# Editing a nanobody against a Rhodococcus DUF2384 protein

The target is a DUF2384 domain-containing protein from Rhodococcus.

Target sequence: MTESANSYSDIVSFKEELHQMFSWVSDTEAANLLYPNHSDAELRLESLRGEGALIRLPRGLNWEYPRFQFDLAAGAVIPIAAHANVDLKAETDPWGALAWWETPIRIAGAQTPLELLARGQLTTRLVDNLTAMRRQAM

Starting nanobody, numbered sequentially rather than by an antibody scheme: QVQLVEYGGGSVQAGGYLRLSCVASGSTFGIGFMGWYRQAPGKERELVASILFEAFTRYADSVKGRFTISRDNAKNTVYLQMNSLKPEDTAVYYCAAADLSDDDYQYWGQGTQVTVSS

Computed backbone of the complex, before any changes:
């Protein structure tokens, strides 16, 4: 192990810390939640993910999805979360999307988008404003 | 194809403060991780602080509570506020950056000297 191993472990540890800030469901659990009586549930999940509506990360040969994106009682994707994930390009930048959901918002009293979502206070207008600011910075 | 340039190094008495900045230029799209490393003469380069985007930070134990990393993505700039400086902080400080997809820093600055005298 060399000098680069130290910087490698810093970034990997950083990603692990961010990952630990969320709860996760398997691809099977997500498919069964959204499409409980469909033989093609996994194809339907993949189509929805392909539109950029859902964050996912690889786990071995399978995938895992942040639980917050789903309304478990309704068996559905939360619409404002899907909207935000599309704006964040979560399909191609899942880590950037995860970081956004946990980034404190100065004008919202340092609340995160995830906290606002949980309180029913995350609106389309706020999401559009926040994601537009981030896209300009990038 | 990313260039990093550090600013703000210099000499200061123990107990003093300095603020370093690092400006990124070039193809900065996709840069998510930025950090500060330091190397004193005869020692290995070590992590000081790192940041993902503008919010998620990590610090070496030796600098926690004294140093603060921050980032302004609109200016492609990362900062290191160094308070309560000690002679042990004397080193060349290097800015580093990595894409979100990378597991190691790919871009490094030339370094800026920080000297803390007692």

All structures and outcomes here are computed predictions, so experiments might tell a different story.

## Round 1

Problem: For binding to the target, is the S101Y, D102G variant an upgrade or a downgrade?

Solution: Neither; the prediction is a sideways move, and the start remains the running best. In the binder's CDR3 loop, Ser101 only grazes target Lys15, while Tyr101 reaches target Thr92 and hydrogen-bonds to its backbone, for no net benefit. Gly102 keeps Asp102's bond to Lys15, which uses the binder's backbone.

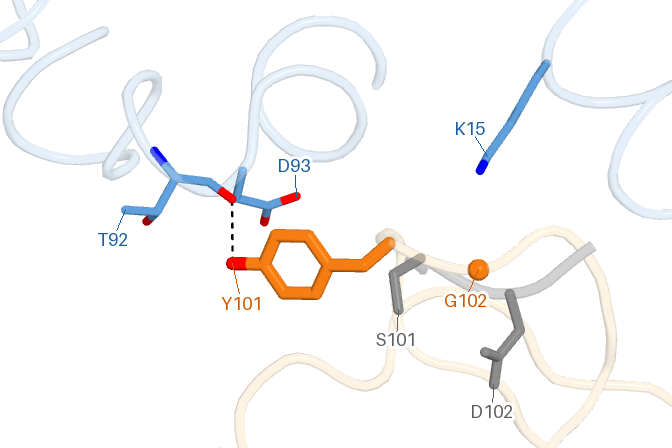
S101Y and D102G, with old side chains in gray, new ones in orange, and target Lys15, Thr92 and Asp93 in blue. In every panel, a dashed line is a polar contact in that particular model; the text follows the consensus of the predictions, so the two can differ.

## Round 2

Problem: What's the verdict on A55D with A98F?

Solution: Unfavourable, with far weaker predicted binding, so both are dropped. Ala55 in CDR2 lies at the fringe of target Thr103 and Pro104, and Ala98 in CDR3 brushes target Ile11. The variant cannot be placed reliably on the target, leaving no new contacts to explain the loss.

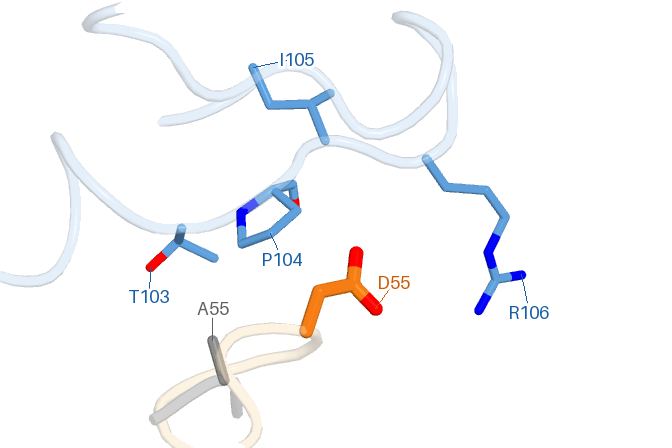
A55D beside target Thr103, Pro104 and Arg106.

## Round 3

Problem: L100Y would impair recognition of the target. True?

Solution: Not true; recognition is predicted to improve, giving a new running best. In CDR3, Tyr100 keeps Leu100's backbone bond to target Lys15, and also rests against target Thr92 and hydrogen-bonds to its backbone. The longer, polar-tipped side chain apparently outweighs losses elsewhere, including the salt bridge from binder Arg45 to target Glu3.

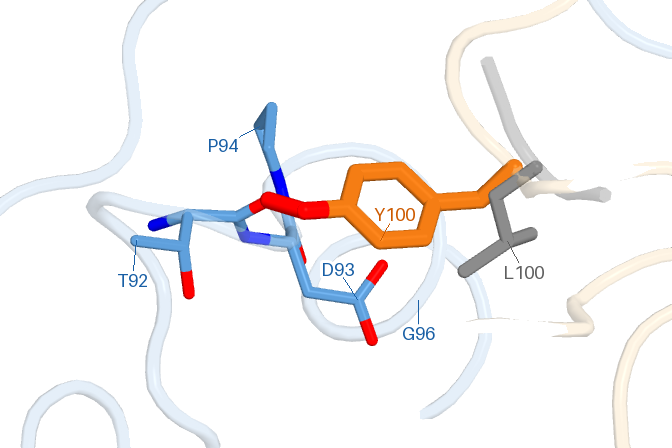
L100Y beside target Thr92, Asp93, Pro94 and Gly96.

## Round 4

Problem: Does R58K with D104E favour or disfavour binding to the target?

Solution: It favours predicted binding, and both edits carry forward. In CDR2, Arg58 forms a salt bridge with target Asp10; Lys58 pairs with target Glu17 instead, while still touching Asp10, Ser13 and Phe14 on the same helix. In CDR3, Glu104 gives up Asp104's hydrogen bonds to target Ser7 and Tyr8. Binder Tyr100 meanwhile gains target Trp95 and Gly96, so the benefit may lie in a wider resettling.

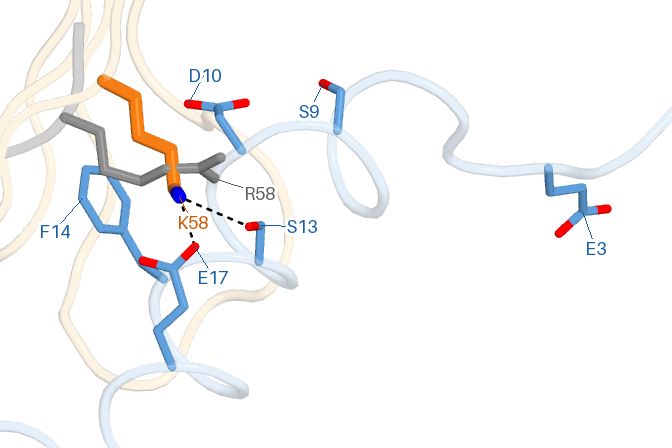
R58K beside target Asp10, Ser13, Phe14 and Glu17.

## Round 5

Problem: Is the F53I, A55R variant an upgrade or a downgrade for binding?

Solution: A predicted upgrade, and the new running best. Both edits lie in CDR2. Ile53 touches target Thr103 as Phe53 does. Where Ala55 hardly reaches the target, Arg55 forms a salt bridge with target Glu102, hydrogen-bonds to its backbone and leans on Pro104. A long, positive side chain meeting an acid is the likelier explanation, though neither edit is tested alone.

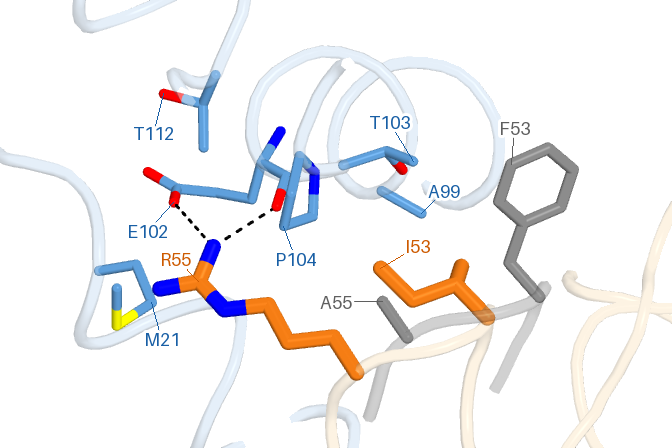
F53I and A55R beside target Glu102, Thr103 and Pro104.

## Round 6

Problem: What's the verdict on R55P with D102P?

Solution: Unfavourable, with weaker modelled binding; neither is kept. Binder Pro55 loses Arg55's hold on target Glu102 and Pro104 and finds no lasting replacement. In CDR3, Pro102 preserves the backbone bond to target Lys15, and neighbouring residues add backbone bonds. That points to the missing arginine as the probable cost.

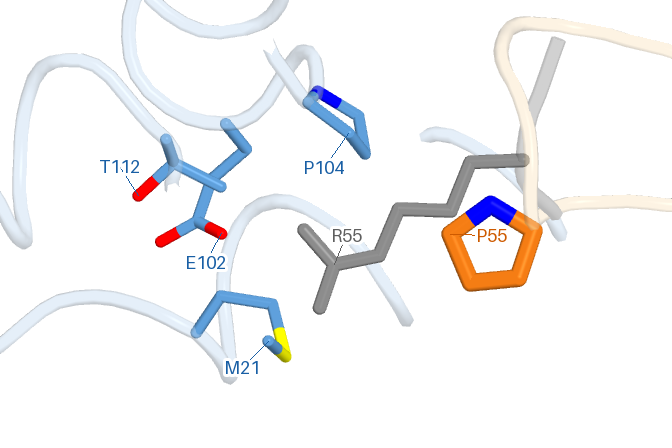
R55P beside target Glu102 and Pro104.

## Round 7

Problem: F56H with E104L would impair recognition of the target. True?

Solution: True, predicted recognition is severely impaired, and the running best stands. In CDR2, Phe56 lies against target Phe14, Glu17 and Leu18, whereas His56 meets Phe14 and Met21. This largely oily helix face may suit a polar ring poorly. Binder position 104 touches target Tyr8 either way, but binder Lys58 and Tyr105 lose their packing against target Asp10.

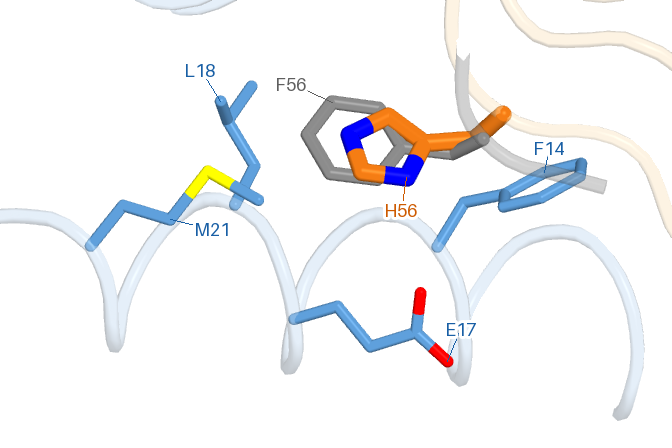
F56H beside target Phe14, Glu17, Leu18 and Met21.

## Round 8

Problem: Does F29L with L52I favour or disfavour binding?

Solution: It disfavours binding in the prediction, so both are set aside. In CDR1, the contact at position 29 moves from target Ala137 to Met138. In CDR2, Leu52 spans target Phe14 and Leu18, but Ile52 reaches only Phe14. Isoleucine branches closer to the backbone, so shape may matter even between equally sized side chains.

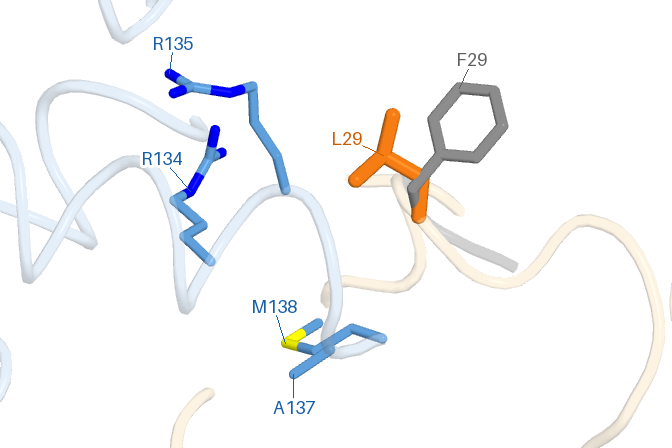
F29L beside target Ala137 and Met138.

## Round 9

Problem: Is the Y100H, D103E variant an upgrade or a downgrade for binding?

Solution: A large predicted downgrade, and it is discarded. Binder Tyr100 covers target Trp95, Gly96 and Ala99; the smaller His100 misses Ala99. Binder Asp103 forms a salt bridge with target Lys15, which Glu103 loses despite carrying the same charge. Its extra length may misplace the acid, and either loss could contribute.

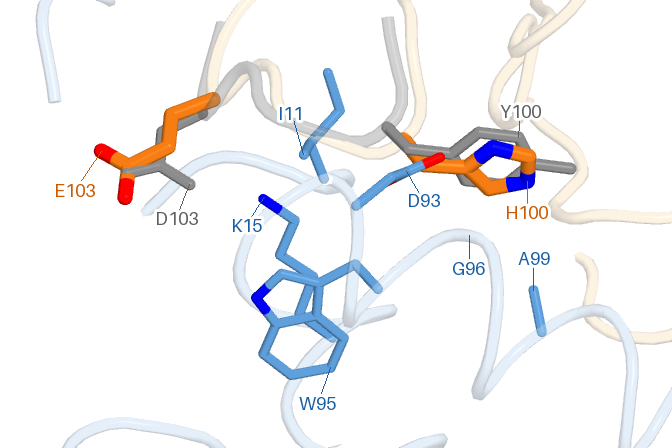
Y100H and D103E beside target Lys15, Trp95, Gly96 and Ala99.

## Round 10

Problem: What's the verdict on E54H with R55I?

Solution: Unfavourable: computed binding weakens, and the running best stays. CDR2 position 54 only skims the target with either side chain. Ile55 keeps Arg55's contact with target Pro104 but loses both the salt bridge and the hydrogen bond to target Glu102. A hydrocarbon seems a poor substitute, even with new contacts elsewhere to target Arg135 and Met138.

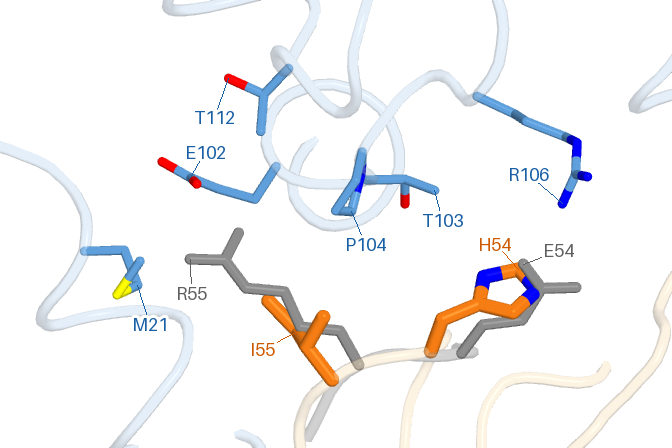
E54H and R55I beside target Glu102, Thr103, Pro104 and Arg106.

## Round 11

Problem: F29L with F33E would impair recognition of the target. True?

Solution: True, recognition is expected to suffer greatly, and neither edit survives. In the running best's CDR1, Phe29 touches target Ala137, and Phe33 nestles against target Ile11, Phe14 and Lys15. The variant has no dependable modelled placement. Putting a charge against hydrophobic side chains is a plausible cause, but there are no contacts to confirm it.

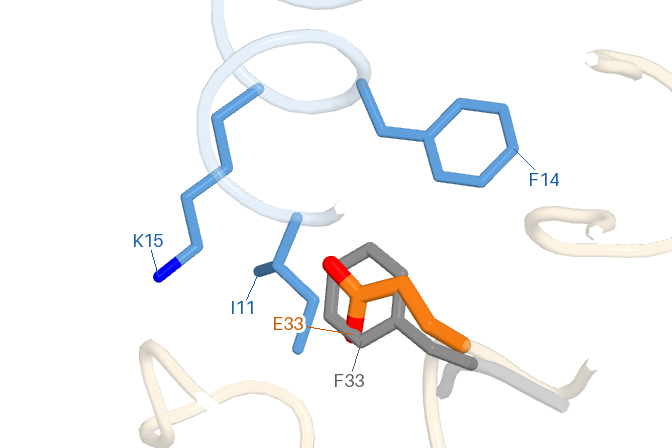
F33E beside target Ile11, Phe14 and Lys15.

## Round 12

Problem: Does F29S with D99R favour or disfavour binding?

Solution: It favours predicted binding and becomes the running best. Binder Ser29 touches target Arg135, replacing Phe29's contact with Ala137. Binder Ile31 and Met34 now reach target Met138, and framework Asn73 hydrogen-bonds to its backbone. The small serine may let this side of the nanobody settle closer. CDR3 position 99 has no stable contact before or after, though its charge reversal could act indirectly.

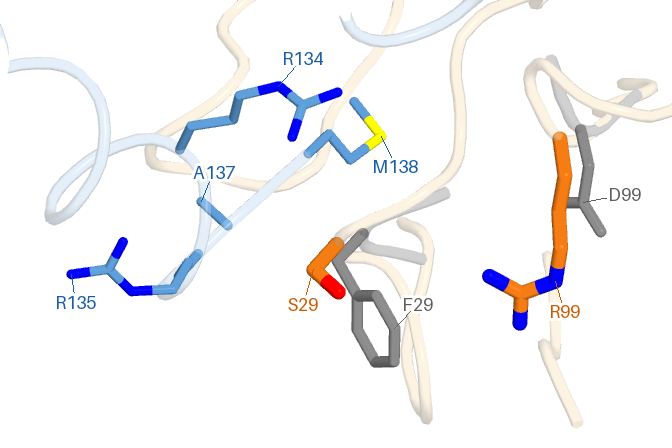
F29S and D99R, shown with target Arg135, Ala137 and Met138.

## Round 13

Problem: Is the I51M, Y100H variant an upgrade or a downgrade for binding?

Solution: A predicted downgrade, so neither edit carries forward. CDR2 position 51 remains on the margin of target Phe14. Binder His100 keeps target Lys15, Trp95 and Gly96 and picks up Asp93, but again lacks tyrosine's contact with Ala99. That repeated loss makes histidine the stronger suspect.

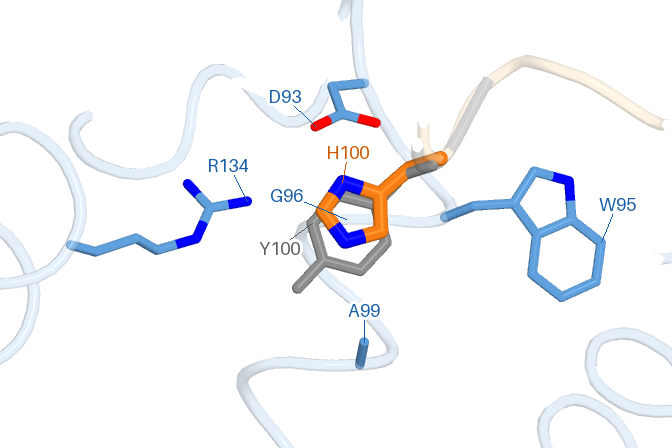
Y100H beside target Asp93, Trp95, Gly96 and Ala99.

## Round 14

Problem: What's the verdict on Y100I?

Solution: Unfavourable, with much weaker predicted binding; tyrosine stays. Binder Ile100 retains target Lys15, Trp95 and Gly96 but falls short of Ala99. Binder Ile31, Met34 and Asn73 also lose interactions with target Met138. Here a single edit is responsible, suggesting that a short, branched side chain cannot seat the binder as the long ring does.

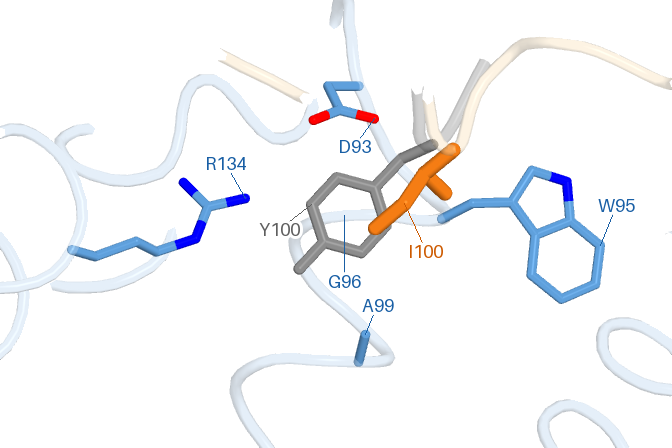
Y100I beside target Trp95, Gly96 and Ala99.

## Round 15

Problem: S29F with Y100F would impair recognition of the target. True?

Solution: True, modelled recognition is impaired, and both are dropped. Binder Phe100 reproduces Tyr100's contacts, so these reveal no role for the hydroxyl. Binder Phe29 trades serine's contact with target Arg135 for Met138, while the Met138 interactions gained in round 12 disappear. Bulk at position 29 may be the trouble, though the pair leaves that unproven.

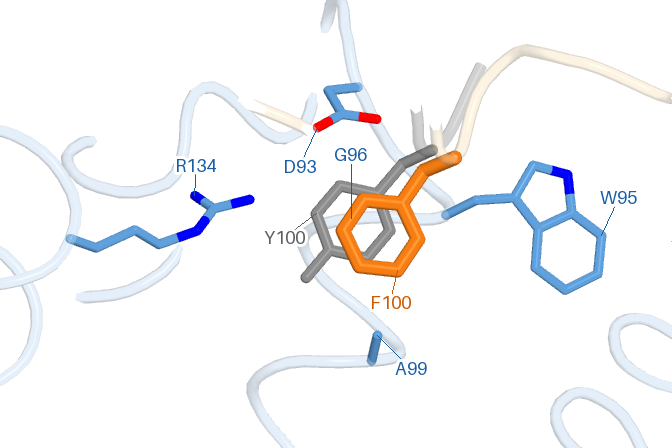
Y100F beside target Asp93, Trp95, Gly96 and Ala99.

## Round 16

Problem: Does F33T with S50F favour or disfavour binding?

Solution: It strongly disfavours predicted binding, leaving the running best unchanged. Binder Thr33 keeps target Ile11 and Phe14 but lacks Phe33's reach to Lys15. In CDR2, Phe50 presses against target Asp10 where Ser50 offers a hydrogen bond, and binder Tyr105 loses its bond to that acid too. Covering a carboxylate while removing its partners is probably costly.

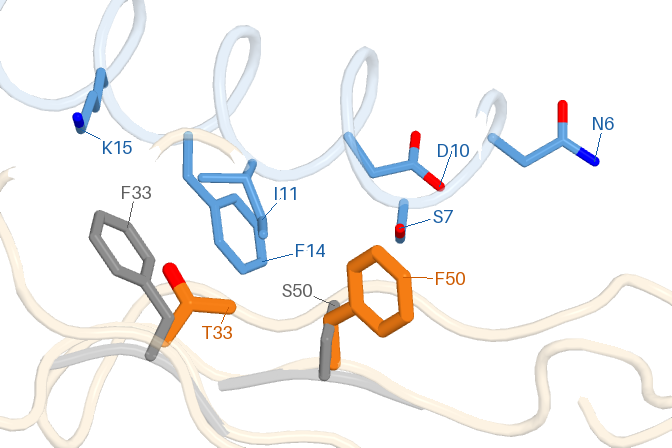
F33T and S50F beside target Asp10, Ile11, Phe14 and Lys15.

## Round 17

Problem: Is the I53F, Y105P variant an upgrade or a downgrade for binding?

Solution: A steep predicted downgrade, and it is not kept. Binder position 53 shifts from target Thr103 to Ala99. In CDR3, Pro105 touches target Ser7 and Ile11 but cannot supply Tyr105's hydrogen bond to Asp10. Proline may also distort the loop. Elsewhere, CDR1 loses contacts with target Lys15 and Met138.

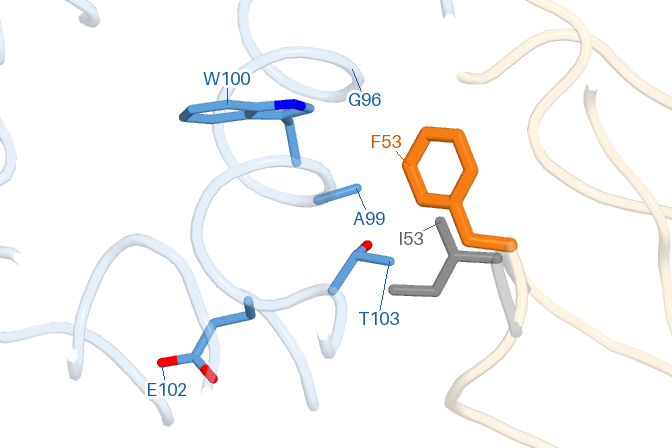
I53F beside target Gly96, Ala99 and Thr103.

## Round 18

Problem: What's the verdict on S50Y with F56H?

Solution: Unfavourable, with far weaker computed binding, so the running best holds. Binder Tyr50 still touches target Phe14 but loses Ser50's bond to Asp10, presumably because its hydroxyl sits too far out. Binder His56 keeps Phe56's contact with target Met21 but leaves Phe14, as does binder Leu52. Together the edits seem to unsettle CDR2.

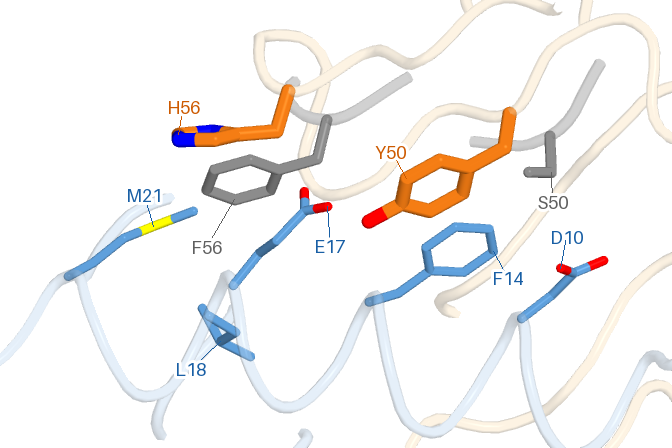
S50Y and F56H beside target Asp10, Phe14 and Met21.

## The overall best design

The design from round 12 is the overall best, with far better predicted binding than the start and a confidently modelled interface. It carries F29S, F53I, A55R, R58K, D99R, L100Y and D104E.

Final sequence: QVQLVEYGGGSVQAGGYLRLSCVASGSTSGIGFMGWYRQAPGKERELVASILIERFTKYADSVKGRFTISRDNAKNTVYLQMNSLKPEDTAVYYCAAARYSDDEYQYWGQGTQVTVSS

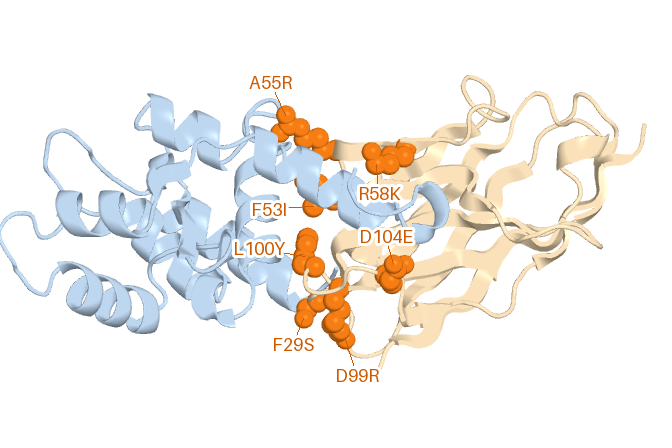
The whole final complex, with the target in pale blue, the binder in pale orange and side chains that differ from the start as orange spheres.

## What this target wants from a binder

The predictions favour hydrophobic cover for the target helix bearing Ile11, Phe14, Leu18 and Met21, supplied by binder Phe33, Leu52 and Phe56. They also favour well-placed partners for that helix's charges. Target Asp10 takes hydrogen bonds from binder Tyr37, the small Ser50 and Tyr105. Target Lys15 meets binder Asp103 and the CDR3 backbone, and target Glu17 pairs with binder Lys58.

Beyond the helix, the best-supported preference is tyrosine at binder position 100, lying across target Trp95, Gly96 and Ala99; it beats both leucine and isoleucine in single edits. Paired edits suggest arginine at binder position 55 to engage target Glu102, and a small residue at 29 so that its neighbours can reach target Met138.

The changes to avoid, mostly inferred from pairs, are bulky rings at binder position 50, polar replacements at 33 or 56, loss of the positive charge at 55, shorter side chains at 100 and proline at 105. Even look-alike edits such as L52I and D103E lose modelled contacts, so the predictions favour matching a side chain's reach and shape as well as its chemistry.